# A nanobody against a polyhydroxyalkanoic acid system protein

A helical phenylalanine is the landmark of the binding site on this target, a polyhydroxyalkanoic acid system protein from a Halobacteriovoraceae bacterium. The structures here were computed, and every verdict on binding came from a prediction about the interface, never from a measurement.

Target: MDKTIQYDKTANKDEAYEAVKKAITPETIAKFKVSADLDYRDGDKKILAKGKGFELKIDFMEDQLGIDLSLSFMLKPFKPKIIEGLEKQLVRIV

Starting nanobody: DVQLVESGGGLVQPGGSLRLSCAASESISSIFLLAWYRQGPGEQRELVAVISSGGKTTYADSVKGRFTISRDNAKNMVYLLMSNLRPEDTAVYYCNRVFGSPWGQGTQVTVSS

Folding the sequences together gives this model.
Amino acid sequence: MDKTIQYDKTANKDEAYEAVKKAITPETIAKFKVSADLDYRDGDKKILAKGKGFELKIDFMEDQLGIDLSLSFMLKPFKPKIIEGLEKQLVRIV
Amino acid sequence: DVQLVESGGGLVQPGGSLRLSCAASESISSIFLLAWYRQGPGEQRELVAVISSGGKTTYADSVKGRFTISRDNAKNMVYLLMSNLRPEDTAVYYCNRVFGSPWGQGTQVTVSS
């Protein structure tokens, strides 16, 4: 688990999952010029995003979500800043 | 939308040097990661060099010590200075933001004796 974020604006994992699912869509990814395949695992309350050189997993737990980011070797040194950016966006949602 | 146009490719002999240029249609100062990729004949496009907005760089092992990526935010340019070129560096070279699409036309680099 690279980062965890406590829920603040949402009451539980179901609300947090739906809020993030609404925010991370094929349309928003295209708007940011990112190429990724999205997999919404409604039953498990997980969101997966896979692109060339990265894989992002978001796990929704009872009172917090967890972020796991896998990066190709050349991108690993930039992981802390990428995680920081993701956290800033997710905190505004959950 | 940022358009990225590559130029500066050509035919060069082994051991030679080239500087590739990538011109952006809008400001690159807010783009965190910019990169050069290459695609050789029958190969998948691969990451060659990355530069962050803060100037931090990484390189593929195959080009480390020979290639230098740089960015000039004032001119909206990204560069790849290639030295000590080898036949295996022959490829179409592309500039893009990391994780980005779409791709430009690229610029062909051919290293041949």
């Amino acid at each position: 688990m690279d980062k965890t974020i406590q829920y603040d604006k949402t009451a539980n994992k179901d609300e947090a999952y739906e809020a993030v699912k609404k925010a991370i869509t094929p349309e928003t990814i295209a708007k940011f010029k990112v190429s990724a395949d999205l997999d919404y695992r409604d039953g498990d309350k997980k969101i997966l995003a896979k692109g060339k050189g990265f894989e992002l997993k978001i796990d929704f737990m009872e009172d917090q979500l967890g972020i796991d980011l896998s990066l190709s070797f050349m991108l690993k040194p930039f992981k802390p800043k990428i995680i920081e950016g993701l956290e800033k966006q997710l905190v505004r949602i959950v | 939308d940022v358009q990225l146009v590559e130029s500066g490719g050509g035919l060069v002999q082994p051991g030679g040097s080239l500087r590739l240029s990538c011109a952006a249609s809008e400001s690159i100062s807010s783009i965190f990661l910019l990169a050069w990729y290459r695609q050789g004949p029958g190969e998948q496009r691969e990451l060659v060099a990355v530069i962050s907005s803060g100037g931090k760089t990484t390189y593929a092992d195959s080009v480390k010590g020979r290639f230098t990526i740089s960015r000039d935010n004032a001119k909206n340019m990204v560069y790849l200075l290639m030295s000590n070129l080898r036949p295996e560096d022959t490829a179409v070279y592309y500039c893009n933001r990391v994780f980005g699409s779409p791709w430009g036309q690229g610029t062909q680099v051919t290293v041949s004796s």

Numbering runs sequentially along each chain, without an antibody scheme. The phenylalanine, target F78, lay against CDR1 and CDR2. CDR3 reached from target L75 across to strand residue F54 and the K33–S35 loop. Each mutant was built on the best design so far, the incumbent, which stayed in place unless outperformed.

## The helical patch and the neighbouring loop

The first substitution was V98Y, at a CDR3 valine that rested on target L75. The sequence containing it was predicted to bind more loosely. The tyrosine kept L75 and hydrogen-bonded to the target's K52 backbone, but binder L47 and V50 lost L75, and binder F99 lost its backbone bond to target S35. The larger ring probably displaced its neighbours.

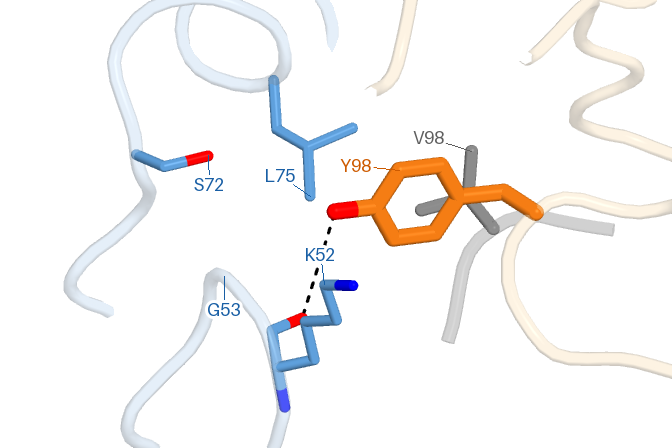
V98Y near target K52, G53 and L75, with the old side chain gray, the new one orange and target residues blue. Here and below, any dashes link polar atoms that lie close in one sampled model; only those that persist from model to model count as bonds in the text.

F32Y and V50F came together. Binder F32, in CDR1, had touched target F78 and K81, while V50, in CDR2, lay on L75 and F78. Their effect was to weaken predicted binding greatly. No reliable pose emerged, so crowding by a ring at position 50 was only a guess.

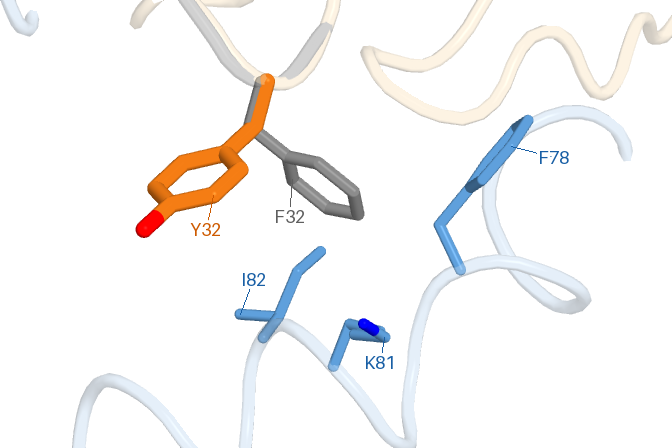
F32Y overlaid on the earlier design's pose, beside target F78, K81 and I82.

The next mutant paired T58A with S101Y. T58, in CDR2, had bonded to the target's M74 backbone and touched P77 and F78; S101, in CDR3, shared a backbone hydrogen bond with target K33. Mutant and incumbent came out about equivalent in predicted binding. Alanine retained only F78, while tyrosine kept the bond and spread over K33, V34 and S35. A loss and a gain may have cancelled.

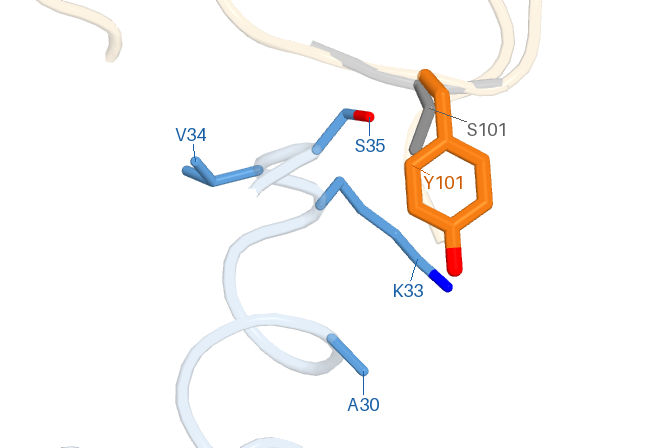
S101Y beside target A30, K33, V34 and S35.

F32Y returned with S101T, altering the ring on target F78 and K81 and the serine bonded to K33. With both in place, the binder was predicted to hold the target more tightly, and this became the incumbent. Y32 kept the same partners, and T101 added a hydrogen bond to the K33 backbone. Neither could be credited alone, but tyrosine was evidently acceptable at 32, which cast suspicion on V50F in the earlier pair.

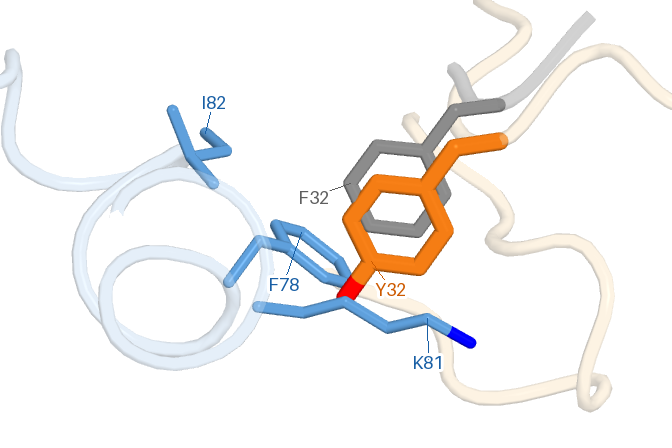
F32Y beside target F78, K81 and I82.

T58F and F99M replaced the threonine by target M74, P77 and F78 and the CDR3 phenylalanine on target F54 and L75. Judged against the incumbent, they gave greatly diminished predicted binding. F58 touched F73, M74, P77 and F78 but gave up the hydrogen bond. M99 kept F54 and bonded to the S35 backbone, yet lost L75, as did binder V50. A flexible methionine may have filled this space poorly, though either substitution could have been responsible.

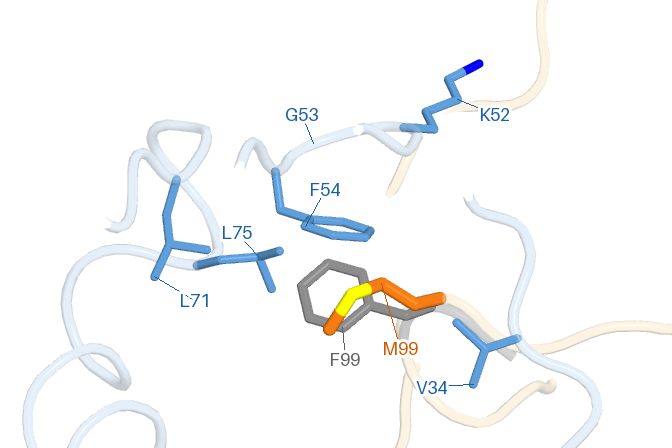
F99M among target V34, F54, L71 and L75.

K56I changed a CDR2 lysine lying on target F78, and came with G100Y, at a CDR3 glycine that only grazed target K33. Given these, binding was expected to be essentially unaltered. I56 still lay on F78, and Y100 settled against K33, as did binder T101 and P102. The lysine's charge seemed dispensable here.

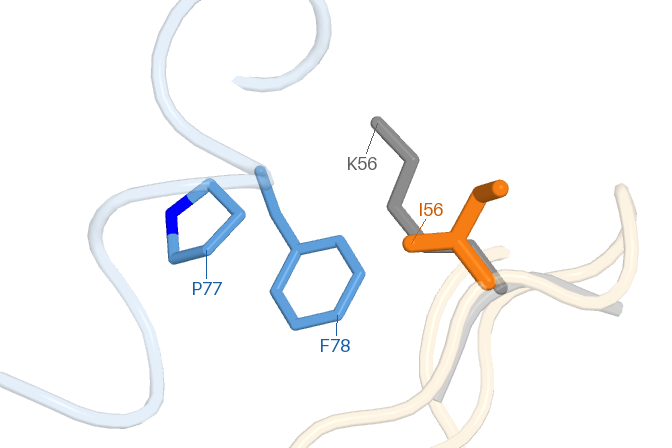
K56I beside target P77 and F78.

## The side chains around target F78

L33N and S52T altered a CDR1 leucine and a CDR2 serine, both in contact with target F78. The sequence containing them was predicted to bind far more loosely, and it had no dependable pose. A polar amide may have suited the aromatic surface badly, or the branched threonine may have crowded it.

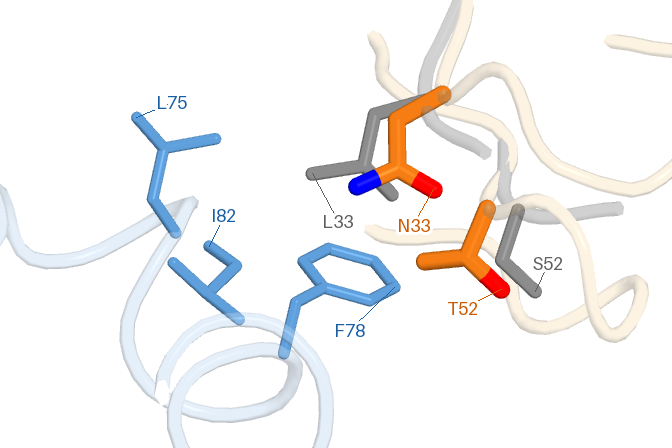
L33N and S52T overlaid on the earlier design's pose, near target L75, F78 and I82.

Y32L removed the ring on target F78 and K81, while T58A removed the hydroxyl by the M74 backbone. Together they sharply weakened predicted binding. L32 reached only K81, and A58 only F78. Since T58A had been tolerated in another pairing, the missing ring was the likelier cause.

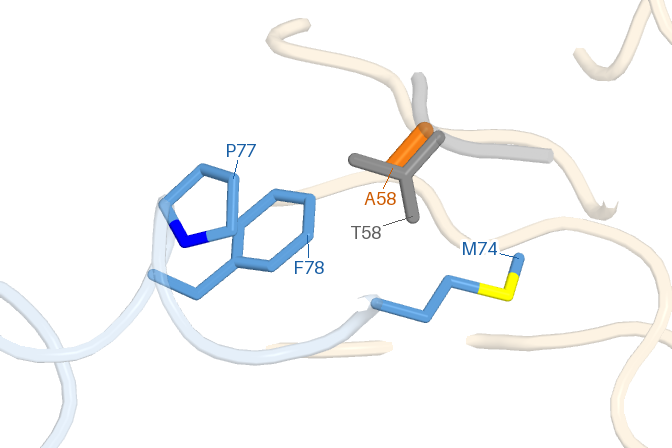
T58A beside target M74, P77 and F78.

## CDR3 along the target loop, and its CDR1 neighbours

G100Y was then tested alone, at the glycine that skimmed target K33. The prediction put it level with the incumbent. The tyrosine lay against K33, and binder Y32 and F99 both reached target I82, but the added contact brought no evident benefit.

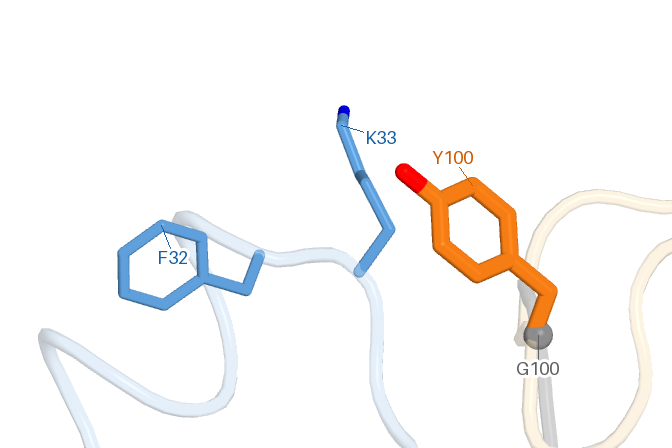
G100Y beside target F32 and K33.

Y32W enlarged the ring on target F78 and K81, and R97L replaced a CDR3 arginine that lay against target K33 and bonded to the target backbone at F32 and K33. So modified, the binder was predicted to bind much as before. W32 added I82, while L97 kept K33 and made a backbone bond to target K52. The salt bridge to K33 passed from binder D1 to E26, and binder S52 lost F78. Gains and losses apparently balanced.

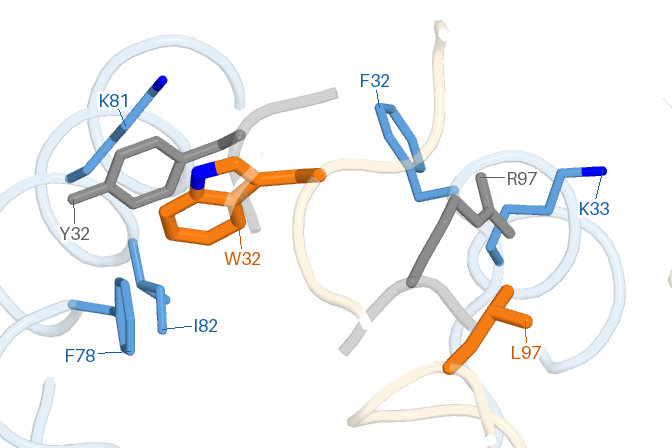
Y32W and R97L with target F32, K33, F78, K81 and I82.

Y32Q and F99V removed the aromatics facing target F78 and K81 on one side and F54 and L75 on the other. Relative to the incumbent, predicted binding was severely diminished. No trustworthy pose was found. Lost hydrophobic packing was a plausible cause, but it could not be assigned to either position.

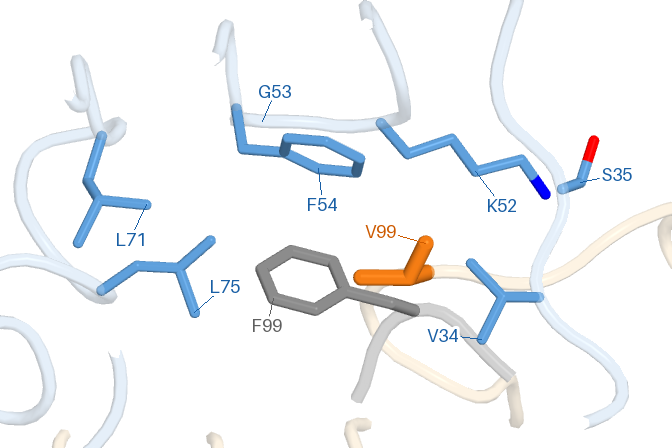
F99V among target V34, F54, L71 and L75.

L33K and G100R put positive charges in place of the leucine on target F78 and the glycine near target K33. Given this pair, far weaker binding was expected, and the complex could not be modelled with confidence. Burying a lysine against F78 could have been costly, as could bringing arginine up to the target's lysine.

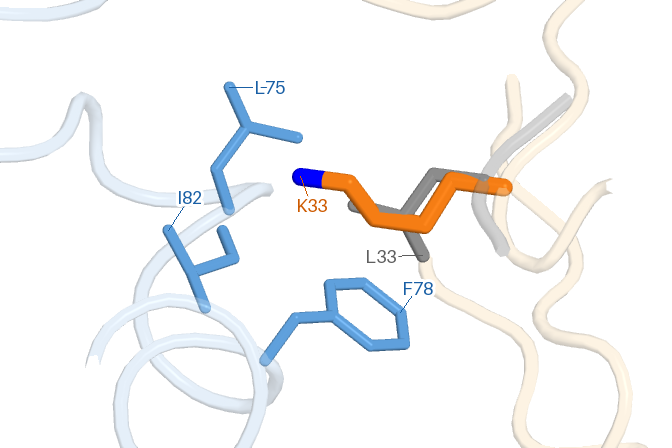
L33K overlaid on the earlier design's pose, near target L75, F78 and I82.

## The CDR2 rim

G54D changed a CDR2 glycine with no consistent target contact. The sequence containing it was predicted to bind about as tightly as the incumbent. The aspartate found no regular partner either, which probably explained the indifference.

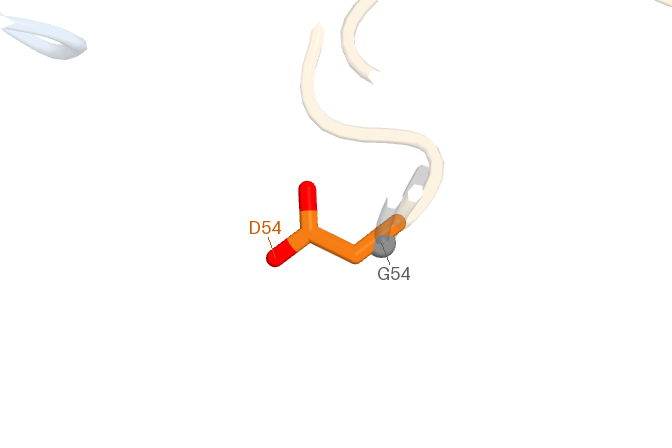
G54D, with no target residue near enough to draw.

## Between the target's loop, strands and helices

R97Y replaced the arginine that lay on target K33 and bonded to the target's F32 and K33 backbone. Its effect was to strengthen predicted binding, and it joined Y32 and T101 in the new incumbent. Y97 kept the K33 packing and made a backbone bond to target K52. Binder F99 now reached V34 and L71, and Y32 reached I82, although T101 lost its backbone bond to K33. CDR3 seemed to have seated more snugly. L97 had made similar contacts without a gain, albeit alongside W32, so the contacts were not the whole explanation.

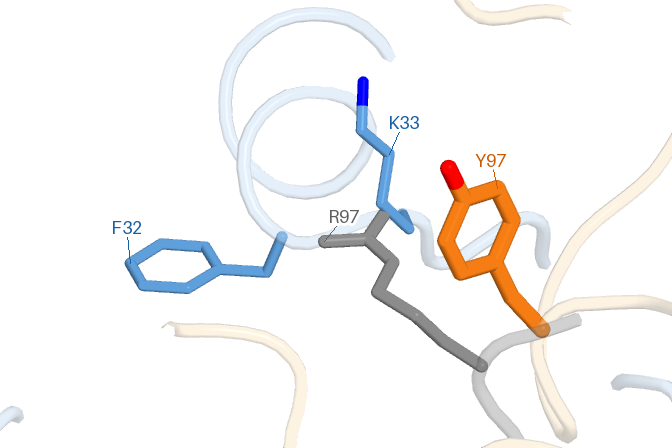
R97Y beside target F32 and K33.

Y32T shortened the side chain that now covered target F78, K81 and I82. The prediction placed it far below the incumbent. Threonine touched only K81, and CDR3 lost backbone bonds to target K52 and K33 as well as its contact with L71. As with leucine, the likely trouble was failure to reach F78, here with consequences across the interface.

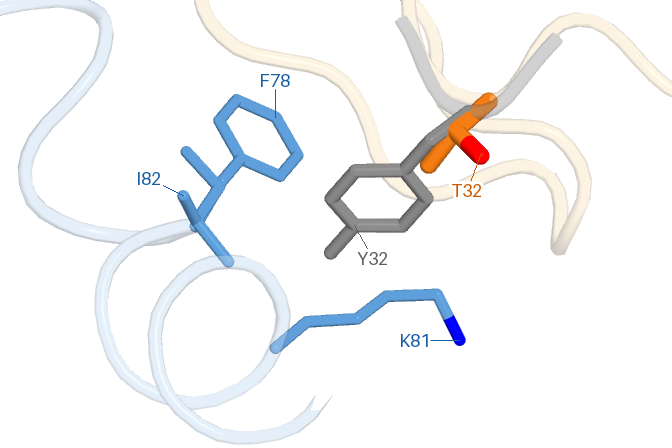
Y32T beside target F78, K81 and I82.

F99I changed the ring nestled among target V34, F54, L71, L75 and I82. With isoleucine there, the binder was predicted to bind far more loosely. It kept V34, F54 and the backbone bond to S35 but lost L71, L75 and I82, and neighbouring backbone bonds to target K52 and K33 disappeared. Hydrophobicity apparently could not compensate for a shorter reach.

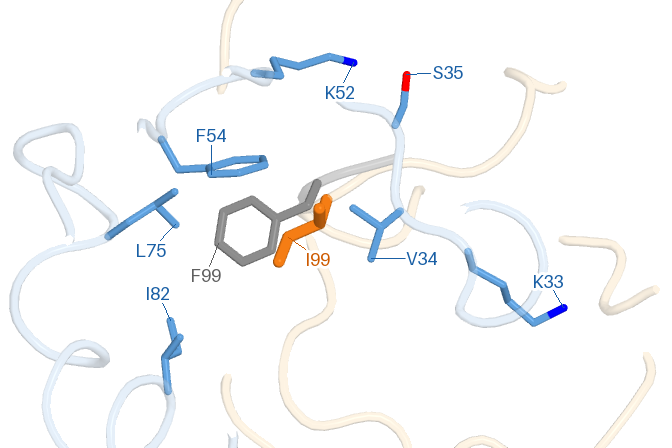
F99I among target V34, S35, F54, L75 and I82.

T58R was combined with G100Y. The threonine had bonded to target M74 and touched P77 and F78; the glycine by now made backbone bonds to target K33 and K52. Judged against the incumbent, the pair conferred improved predicted binding and was carried forward. R58 gave up the hydrogen bond but lay across F73, M74, P77 and F78, presumably using its long aliphatic stem. Y100 covered K33 and V34 and kept the K52 bond, while binder T101 gained a backbone bond to S35. G100Y had been neutral before, but in a different background, so the credit could not be divided.

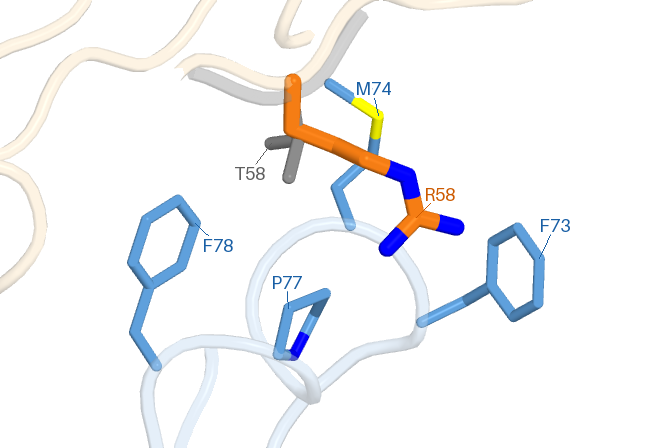
T58R beside target F73, M74, P77 and F78.

F99V was tried alone, again replacing the ring among target V34, F54, L71, L75 and I82. Given this substitution, greatly diminished binding was expected. Like isoleucine, valine kept V34, F54 and the S35 bond but missed the other hydrophobic partners. Binder Y97, Y100 and W103 all lost target K52, suggesting that the phenylalanine had also held the surrounding loop in position.

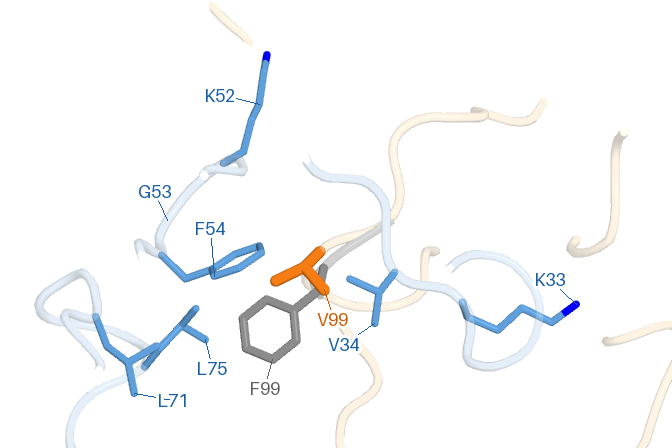
F99V among target V34, F54, L71 and L75.

## The assembled interface

The best design carried F32Y, T58R, R97Y, G100Y and S101T. It was predicted to bind far better than the starting nanobody, with a confidently modelled interface.

Final nanobody: DVQLVESGGGLVQPGGSLRLSCAASESISSIYLLAWYRQGPGEQRELVAVISSGGKTRYADSVKGRFTISRDNAKNMVYLLMSNLRPEDTAVYYCNYVFYTPWGQGTQVTVSS

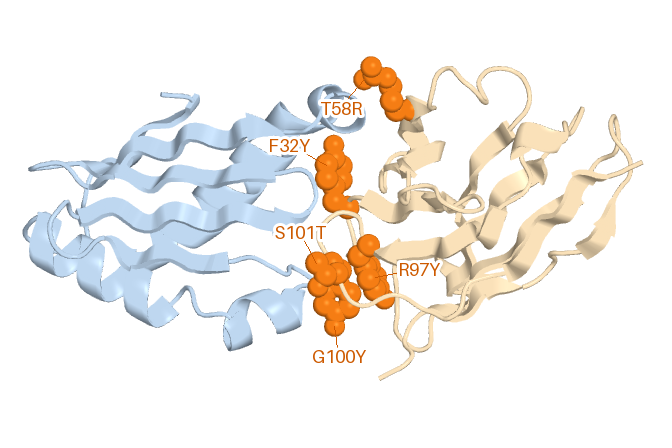
The final complex, with the target pale blue, the binder pale orange and side chains that differ from the start as orange spheres.

Above all, the predictions favored two aromatic anchors. Binder position 99 was best as phenylalanine, spanning target V34, F54, L71, L75 and I82; isoleucine and valine fell short, and methionine fared badly in its one pairing. Position 32 needed a ring against target F78 and K81, with phenylalanine, tyrosine and tryptophan all appearing in competitive designs.

Around the anchors, the predictions favored keeping the modest hydrophobic side chains of binder L33, V50 and V98 on target F78 and L75. Along the target's K33–S35 loop they favored tyrosine over arginine at 97, with CDR3 backbone bonds to K52 and S35 intact. R58 on the helical patch, and Y100 and T101 on the loop, belonged to favorable pairs, though their individual contributions remained uncertain. Positions 54 and 56 looked permissive.

The changes to avoid were loss of either anchor ring, a bulky residue at 98 and, on the weaker evidence of paired substitutions, a ring at 50 or a polar or charged side chain at binder position 33.